Sequence variants of a minibinder against a bacterial GAF domain-containing protein

Target, a bacterial GAF domain-containing protein: MTPEAIIEDRRFQETLDKIRKEEGYDFAAIAFYESNKPSSPIKWHYVSGNKNNRFKLIILRKGRGLAGTVMKTGKRMVIANVGLALGPEEKIDYPILLSESLTAVLAVPLWYKNQVYGVLLFGQRDGRPLPKIFDNDDIQRKFGIFNDDK

Starting binder: DPELRRLIRRYNRYVRRFNKNARTFKRIIDNMKKGIDPEKQNVAFHETAFKLEHYGKLIVKAAGDIYKYLQ

Co-folded model of the target and the binder:
């Protein structure tokens, strides 16, 4: 499945913006594989509430960083307090946390026919708590445009 | 002084890791000048640049911690 076939719908950005604001998150983002190849890099394609455009410079591999780990395992990740969970050197493995100054994150896999094709991330700054922890059913319900039309 | 030694060891560790990444960054730039595997070099360039920035910030903070301890 190609990234272009998954991400052509302009509604990804509109939906991301809406959910971020409605649920009270400081930051939200969606990452995808760049190609169908097994060694494909992963990039952040949509962002909402970003402080800068450094997300465009982040390039991840499967199993690396938040997006890479979620794409490898298919399991959501919750870091309720980045400062308690990660030492200063461990943060280098999570460049989105550094570039966006995130202090808490929820990363949720996006599924297509039993395969993870993307990751949806929500984040907070300045010690604010995560207001809602989405499960996969919530994501499918709210992000219907991320469905398995491929 | 065990605490001072600990703070200096941490500072030295960050400096070593910064220098390792600086050497890698130099190699990536040399490869880019030679046109070797440009897509791969572009990925490595951005990864290494993030590492250099972060270790640079850690070095500055670690030096400040030593200074503050010696007050």
């Amino acid at each position: 499945m190609t990234p272009e076939a998954i991400i052509e719908d302009r509604r990804f950005q509109e939906t991301l913006d809406k959910i971020r604001k409605e649920e009270g998150y400081d930051f939200a983002a969606i990452a995808f594989y760049e190609s169908n190849k097994p060694s494909s890099p992963i990039k952040w394609h949509y962002v909402s509430g970003n402080k800068n455009n450094r997300f465009k410079l982040i390039i991840l591999r499967k199993g690396r960083g938040l997006a890479g780990t979620v794409m490898k395992t298919g399991k959501r990740m919750v870091i309720a307090n980045v400062g308690l969970a990660l030492g200063p050197e461990e943060k280098i493995d999570y460049p989105i946390l550094l570039s966006e100054s995130l202090t808490a994150v929820l990363a949720v896999p996006l599924w297509y026919k039993n395969q993870v094709y993307g990751v949806l991330l929500f984040g907070q700054r300045d010690g604010r708590p995560l207001p809602k922890i989405f499960d996969n059913d919530d994501i499918q319900r709210k992000f219907g445009i991320f469905n398995d039309d491929k | 002084d065990p605490e001072l030694r600990r703070l200096i060891r941490r500072y030295n560790r960050y400096v070593r890791r910064f220098n390792k990444n600086a050497r890698t960054f130099k190699r990536i730039i040399d490869n880019m000048k030679k046109g070797i595997d440009p897509e791969k070099q572009n990925v490595a360039f951005h990864e290494t640049a993030f590492k250099l920035e972060h270790y640079g910030k850690l070095i500055v903070k670690a030096a400040g911690d030593i200074y503050k301890y010696l007050q």

All complexes were modelled, and the binding outcomes drawn from them are predictions rather than measurements.

Round 1. Grafting H54R+K68A onto the starting binder greatly loosened its predicted grip. Binder H54 had hydrogen-bonded to the backbone of target P88 and rested against I92 and L98, whereas binder K68 had no lasting contact. Arginine may have suited that nonpolar patch poorly, but the variant could not be placed reliably and neither swap was tested alone. Both were dropped.

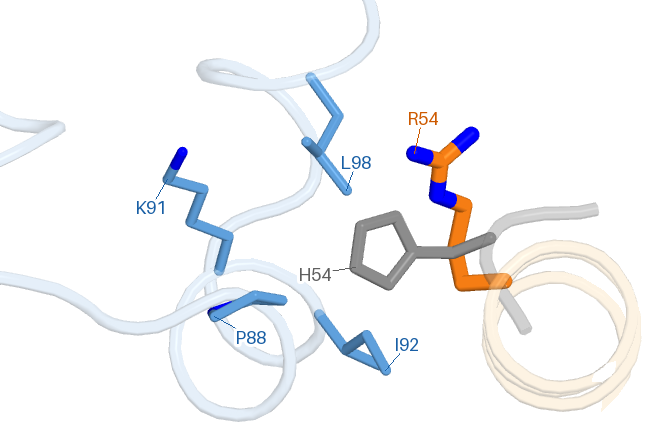
H54R beside target P88, K91, I92 and L98, with the old side chain gray, the new one orange and target residues blue. Here and below, any dashes link polar atoms that lie close in one sampled model; the description keeps to bonds found in a majority of the models.

Round 2. With Y14F+L58A, predicted affinity fell sharply. Binder Y14 had lain against target E89, and binder L58 against target P88. Losing the hydroxyl, shortening the leucine or both may have undermined this end of the interface. No dependable binding mode emerged, and the starting binder remained the working design.

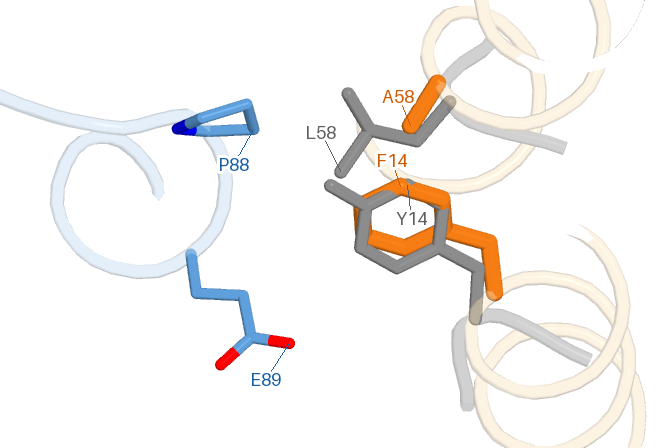
Y14F+L58A beside target P88 and E89.

Round 3. In the A22S+I28T variant, modelled recognition of the target was better, and both swaps were kept. Neither position, both in binder helix 1, steadily touched the target before or after, so any effect was presumably indirect. In helix 2, E39 gained contact with target P41, F50 exchanged target L57 and I58 for I92 and L98, and H54 lost its hydrogen bond to target P88.

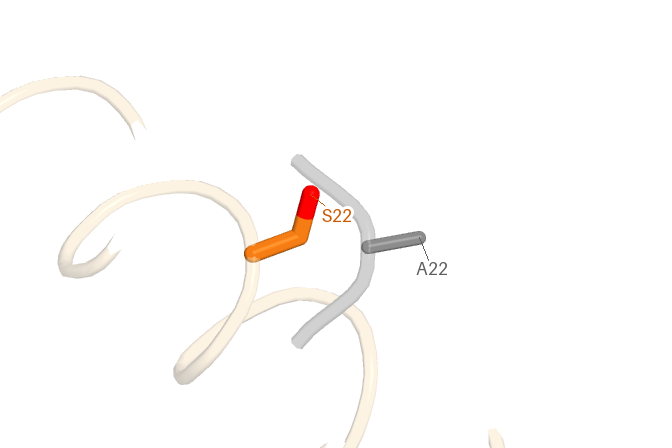
A22S, with no target residue near enough to be drawn.

Round 4. Compared with the working design, Y14H+K40Y+L58Q produced much looser predicted binding and was discarded. Binder Y14 and L58 had met target E89 and P88, respectively, while binder K40 only grazed target R61. Polar glutamine may have been a poor substitute for leucine against a proline ring, although the new complex was too uncertain to show this.

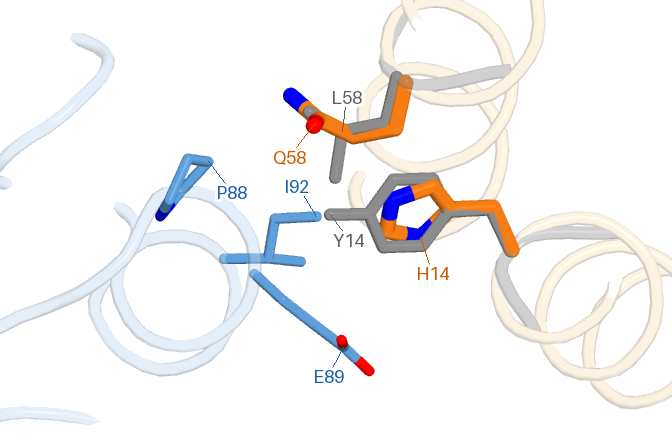
Y14H+L58Q laid onto the earlier design's pose, with target P88, E89 and I92.

Round 5. With V43L+F50D in place, the target was predicted to be held far more weakly, and the pair was rejected. Binder V43 had nestled among target loop residues P41, I59 and R61, and binder F50 had covered target I92, P95 and L98. The variant found no convincing placement. Burying a carboxylate on that hydrophobic surface would be costly, though V43L may also have contributed.

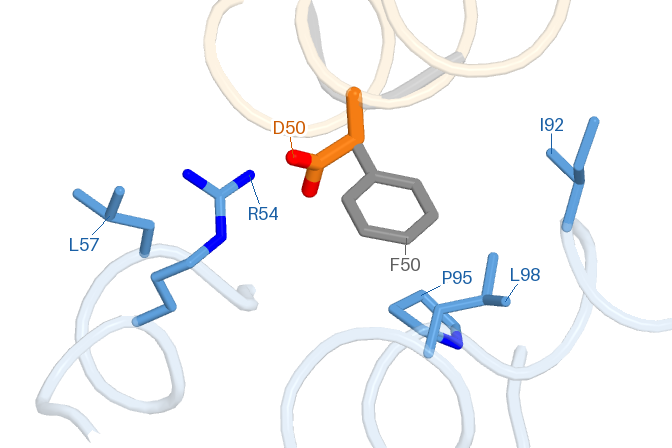
F50D laid onto the earlier design's pose, with target R54, L57, I92, P95 and L98.

Round 6. Adding P2K+R17K+A49V to the working design greatly weakened its computed grip. Lysine at binder position 17 preserved the salt bridge to target E89, and positions 2 and 49 stayed out of steady contact. Binder F50 and H54 reverted to their starting contacts. These shifts did not clearly account for so large a loss, and the swaps were not kept.

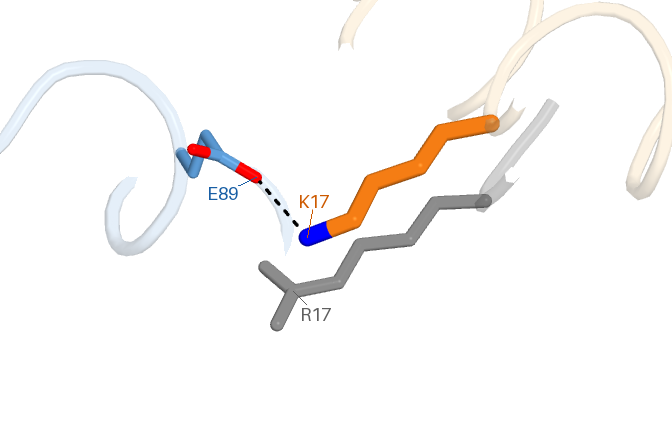
R17K beside target E89.

Round 7. With H46E+Y55F+L58R, expected affinity dropped steeply, and the set was abandoned. Binder H46 had leaned on target L57 and I59, while binder Y55 had touched target I92 and hydrogen-bonded to E89. The swaps removed that hydroxyl and put charges at two positions facing nonpolar groups, including target P88 opposite binder position 58. Any of these could explain why no reliable complex was obtained.

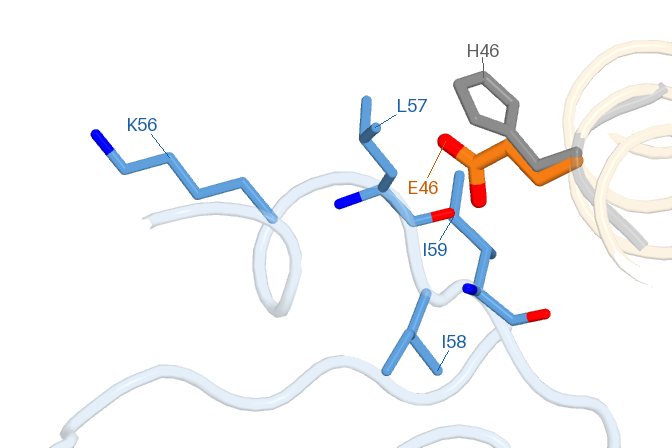
H46E laid onto the earlier design's pose, with target K56, L57, I58 and I59.

Round 8. In the K40I+H46N variant, predicted recognition was much poorer, and neither swap was retained. Binder K40 had only brushed target R61, whereas binder H46 had sat against target L57 and I59. Asparagine may have covered those side chains less well than a ring, but the variant's position on the target was unresolved.

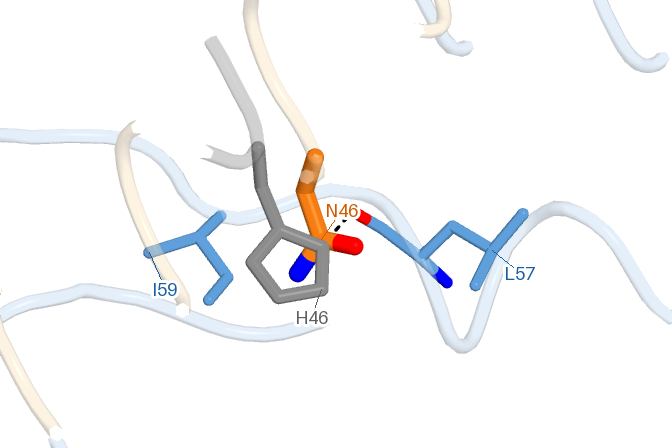
H46N beside target L57 and I59.

Round 9. Relative to the working design, N42D+K51G gave far looser modelled binding and was set aside. Binder N42 had scarcely reached target I59. Binder K51 had pressed on target I92, albeit near the like charge of target R64. Glycine would relieve that repulsion but also remove the packing and perhaps destabilize helix 2. The variant had no well-defined bound arrangement.

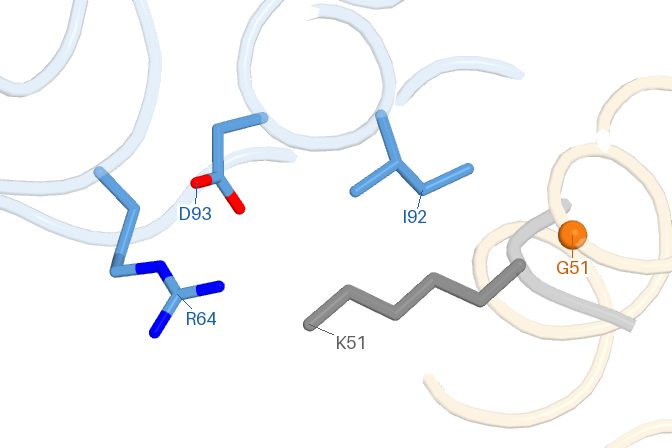
K51G beside target R64, I92 and D93.

Round 10. Had H46I+Y55V been adopted, the target would have been held much more weakly, according to the prediction. Two binder rings, one against target L57 and I59 and the other against E89 and I92, gave way to β-branched side chains, which favor helices less. No trustworthy complex resulted, suggesting that hydrophobicity alone was insufficient at one or both sites.

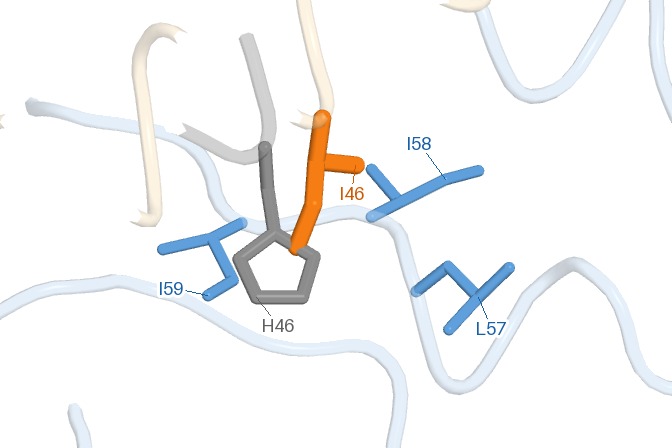
H46I beside target L57, I58 and I59.

Round 11. Introducing R13K+S22L+G56S greatly loosened the predicted grip, so the working design stood. Binder K13 retained the salt bridge to target E89, and binder positions 22 and 56 had no persistent contact in either form. Binder F50 lost contact with target I92, but that alone did not explain the result.

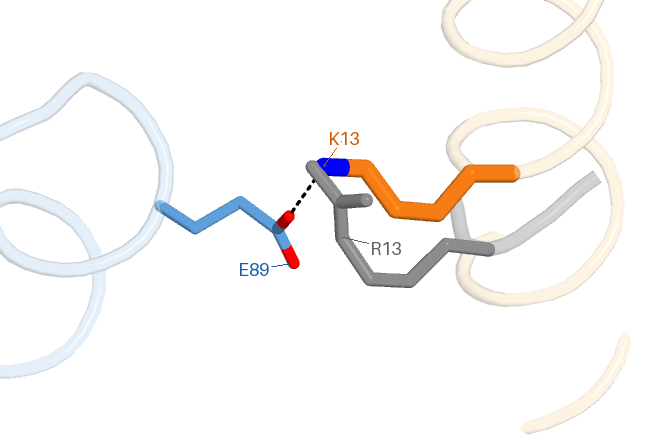
R13K beside target E89.

Round 12. With R23K+H54G+Y69E, computed affinity increased, and all three swaps were carried forward. Binder H54 had rested on target I92 and L98, whereas glycine only skimmed I92, so the ring was dispensable in this combination. Binder positions 23 and 69 remained without steady contacts, and binder F50 parted from target I92. The contacts offered no explanation for the gain.

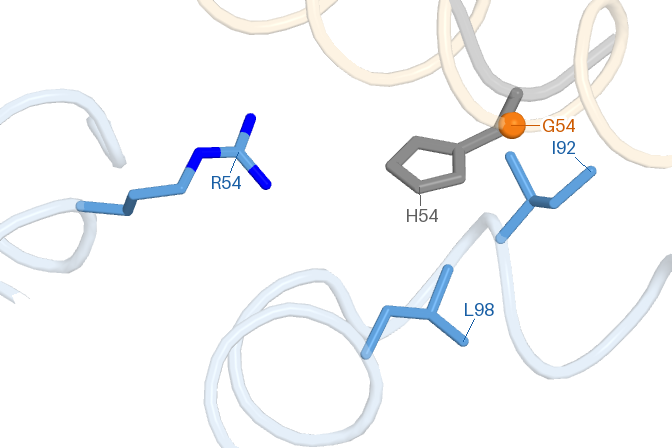
H54G beside target R54, I92 and L98.

Round 13. In the R17E+E47Q variant, modelled recognition was far poorer, and the pair was dropped. Reversing the charge at binder position 17 abolished its salt bridge to target E89. Binder E47 had paired with target R61 and R64, whereas neutral glutamine hydrogen-bonded to the backbone of target I59. Binder E39 also left target P41. Lost charge pairing at either or both sites was a plausible cause.

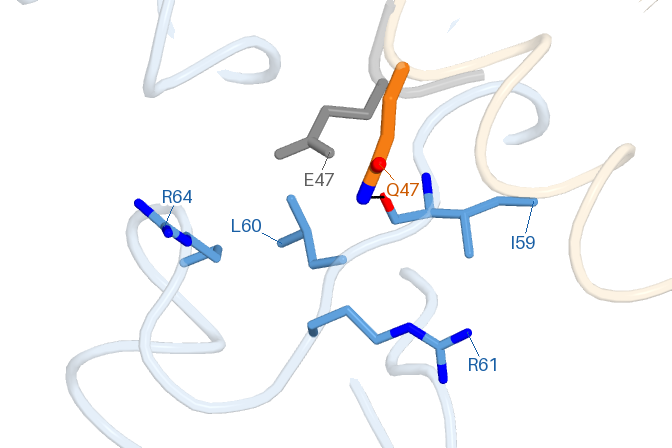
E47Q beside target I59, L60, R61 and R64.

Round 14. Set against the working design, Y55W+L58H produced much weaker predicted binding and was rejected. Binder W55 kept the tyrosine's contacts with target E89 and I92 and added P88. Binder H58 stayed on target P88 and I92 and hydrogen-bonded to the P88 backbone, but left E89. Although binder E53 and K57 reached target L98, binder R13 and Y14 both lost target E89. The larger rings may have gained contacts at the expense of more useful ones around E89.

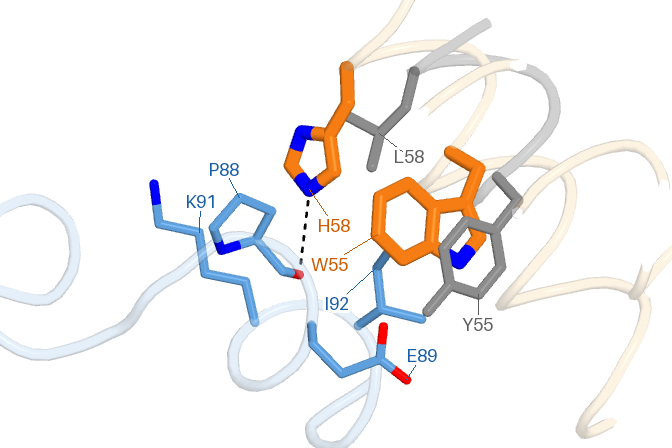
Y55W+L58H beside target P88, E89, K91 and I92.

Round 15. With N21H+Y67L in place, the target was expected to be held more tightly, and both swaps joined the working design. Neither binder position 21, in helix 1, nor 67, in helix 2, engaged the target consistently before or after. A new salt bridge between binder K51 and target D93 may have contributed.

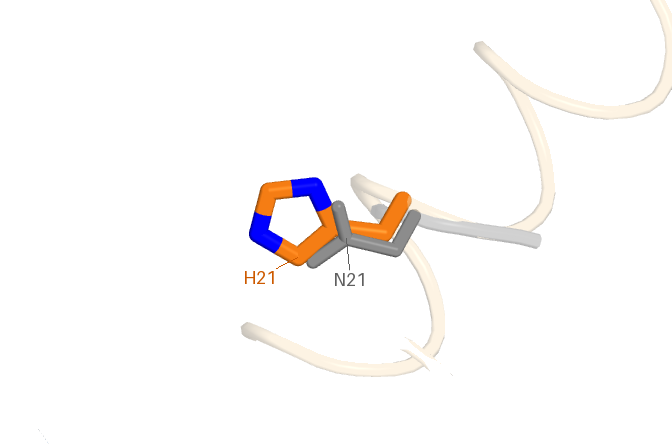
N21H, with no target residue near enough to be drawn.

Round 16. Grafting E39Y+N42M+V43M onto the working design greatly loosened its modelled grip, and none was kept. Binder Y39 still met target P41, and binder M42 lay against target I59 more fully than asparagine had. Binder M43 retained target P41 and I59 but lost R61. Longer side chains may have fitted these loops poorly, though the contact changes were modest for such a loss.

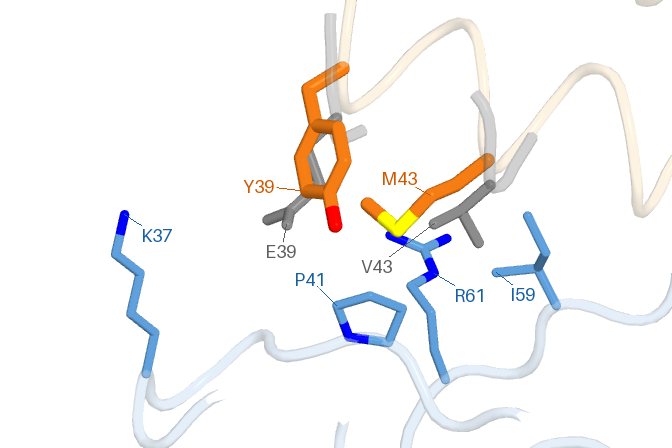
E39Y+V43M beside target K37, P41, I59 and R61.

Round 17. With E39M+H46L, predicted affinity decreased sharply, and the swaps were discarded. Binder position 39 lost target P41, and leucine at binder position 46 kept target I59 but not L57. The salt bridge from binder E47 to target R64 also disappeared. Together, these changes suggested a weaker hold on the target's loops.

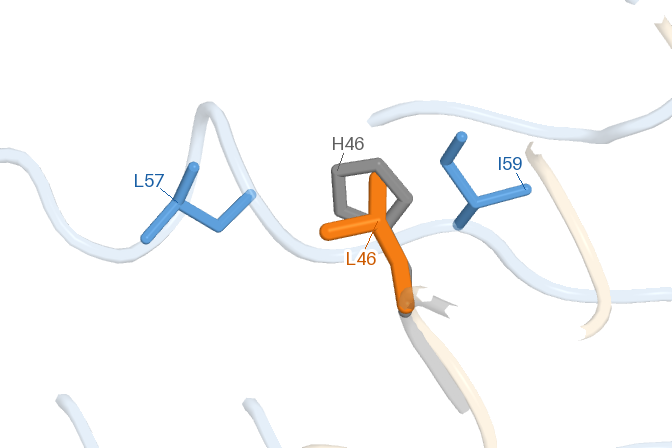
H46L beside target L57 and I59.

The best design overall came from round 15, carried N21H+A22S+R23K+I28T+H54G+Y67L+Y69E, and was predicted to bind far better than the start, with a confidently modelled interface.

Final binder: DPELRRLIRRYNRYVRRFNKHSKTFKRTIDNMKKGIDPEKQNVAFHETAFKLEGYGKLIVKAAGDILKELQ

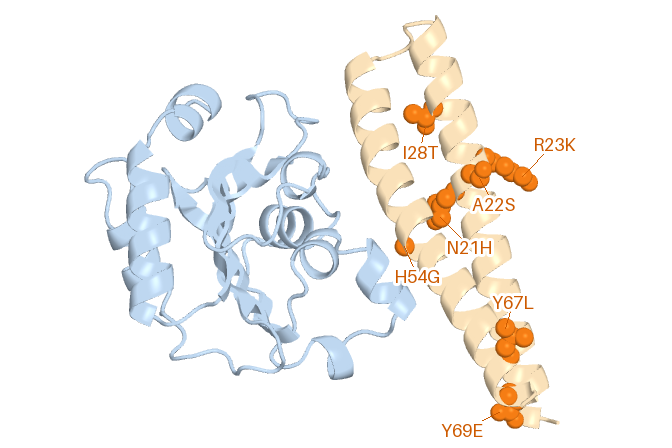
The whole final complex, with the target pale blue, the binder pale orange and side chains that differ from the start as orange spheres.

For this target, the predictions favor a largely nonpolar face on binder helix 2. In the final model, compact V43 met target P41, I59 and R61, the H46 ring met target L57 and I59, and aromatic F50 covered target L57, I58 and P95. Further along, binder Y55 and aliphatic L58 lay against target E89 and I92, with L58 also on P88. The predictions also favor complementary charges around this face: binder R13 and R17 for target E89, binder K51 for target D93, and binder E47 and E53 for target R64 and R54, respectively. Binder Y14 on target E89 and binder E39 on target P41 completed the interface.

The predictions disfavor placing charges on the nonpolar face, removing the salt bridges, or adding bulk merely to gain contacts. Every variant that replaced binder H46, Y55 or L58 fared much worse, although swaps always came in groups and no single one can be blamed. The favored designs left the residues named above intact and, apart from H54G, changed only positions without steady target contact.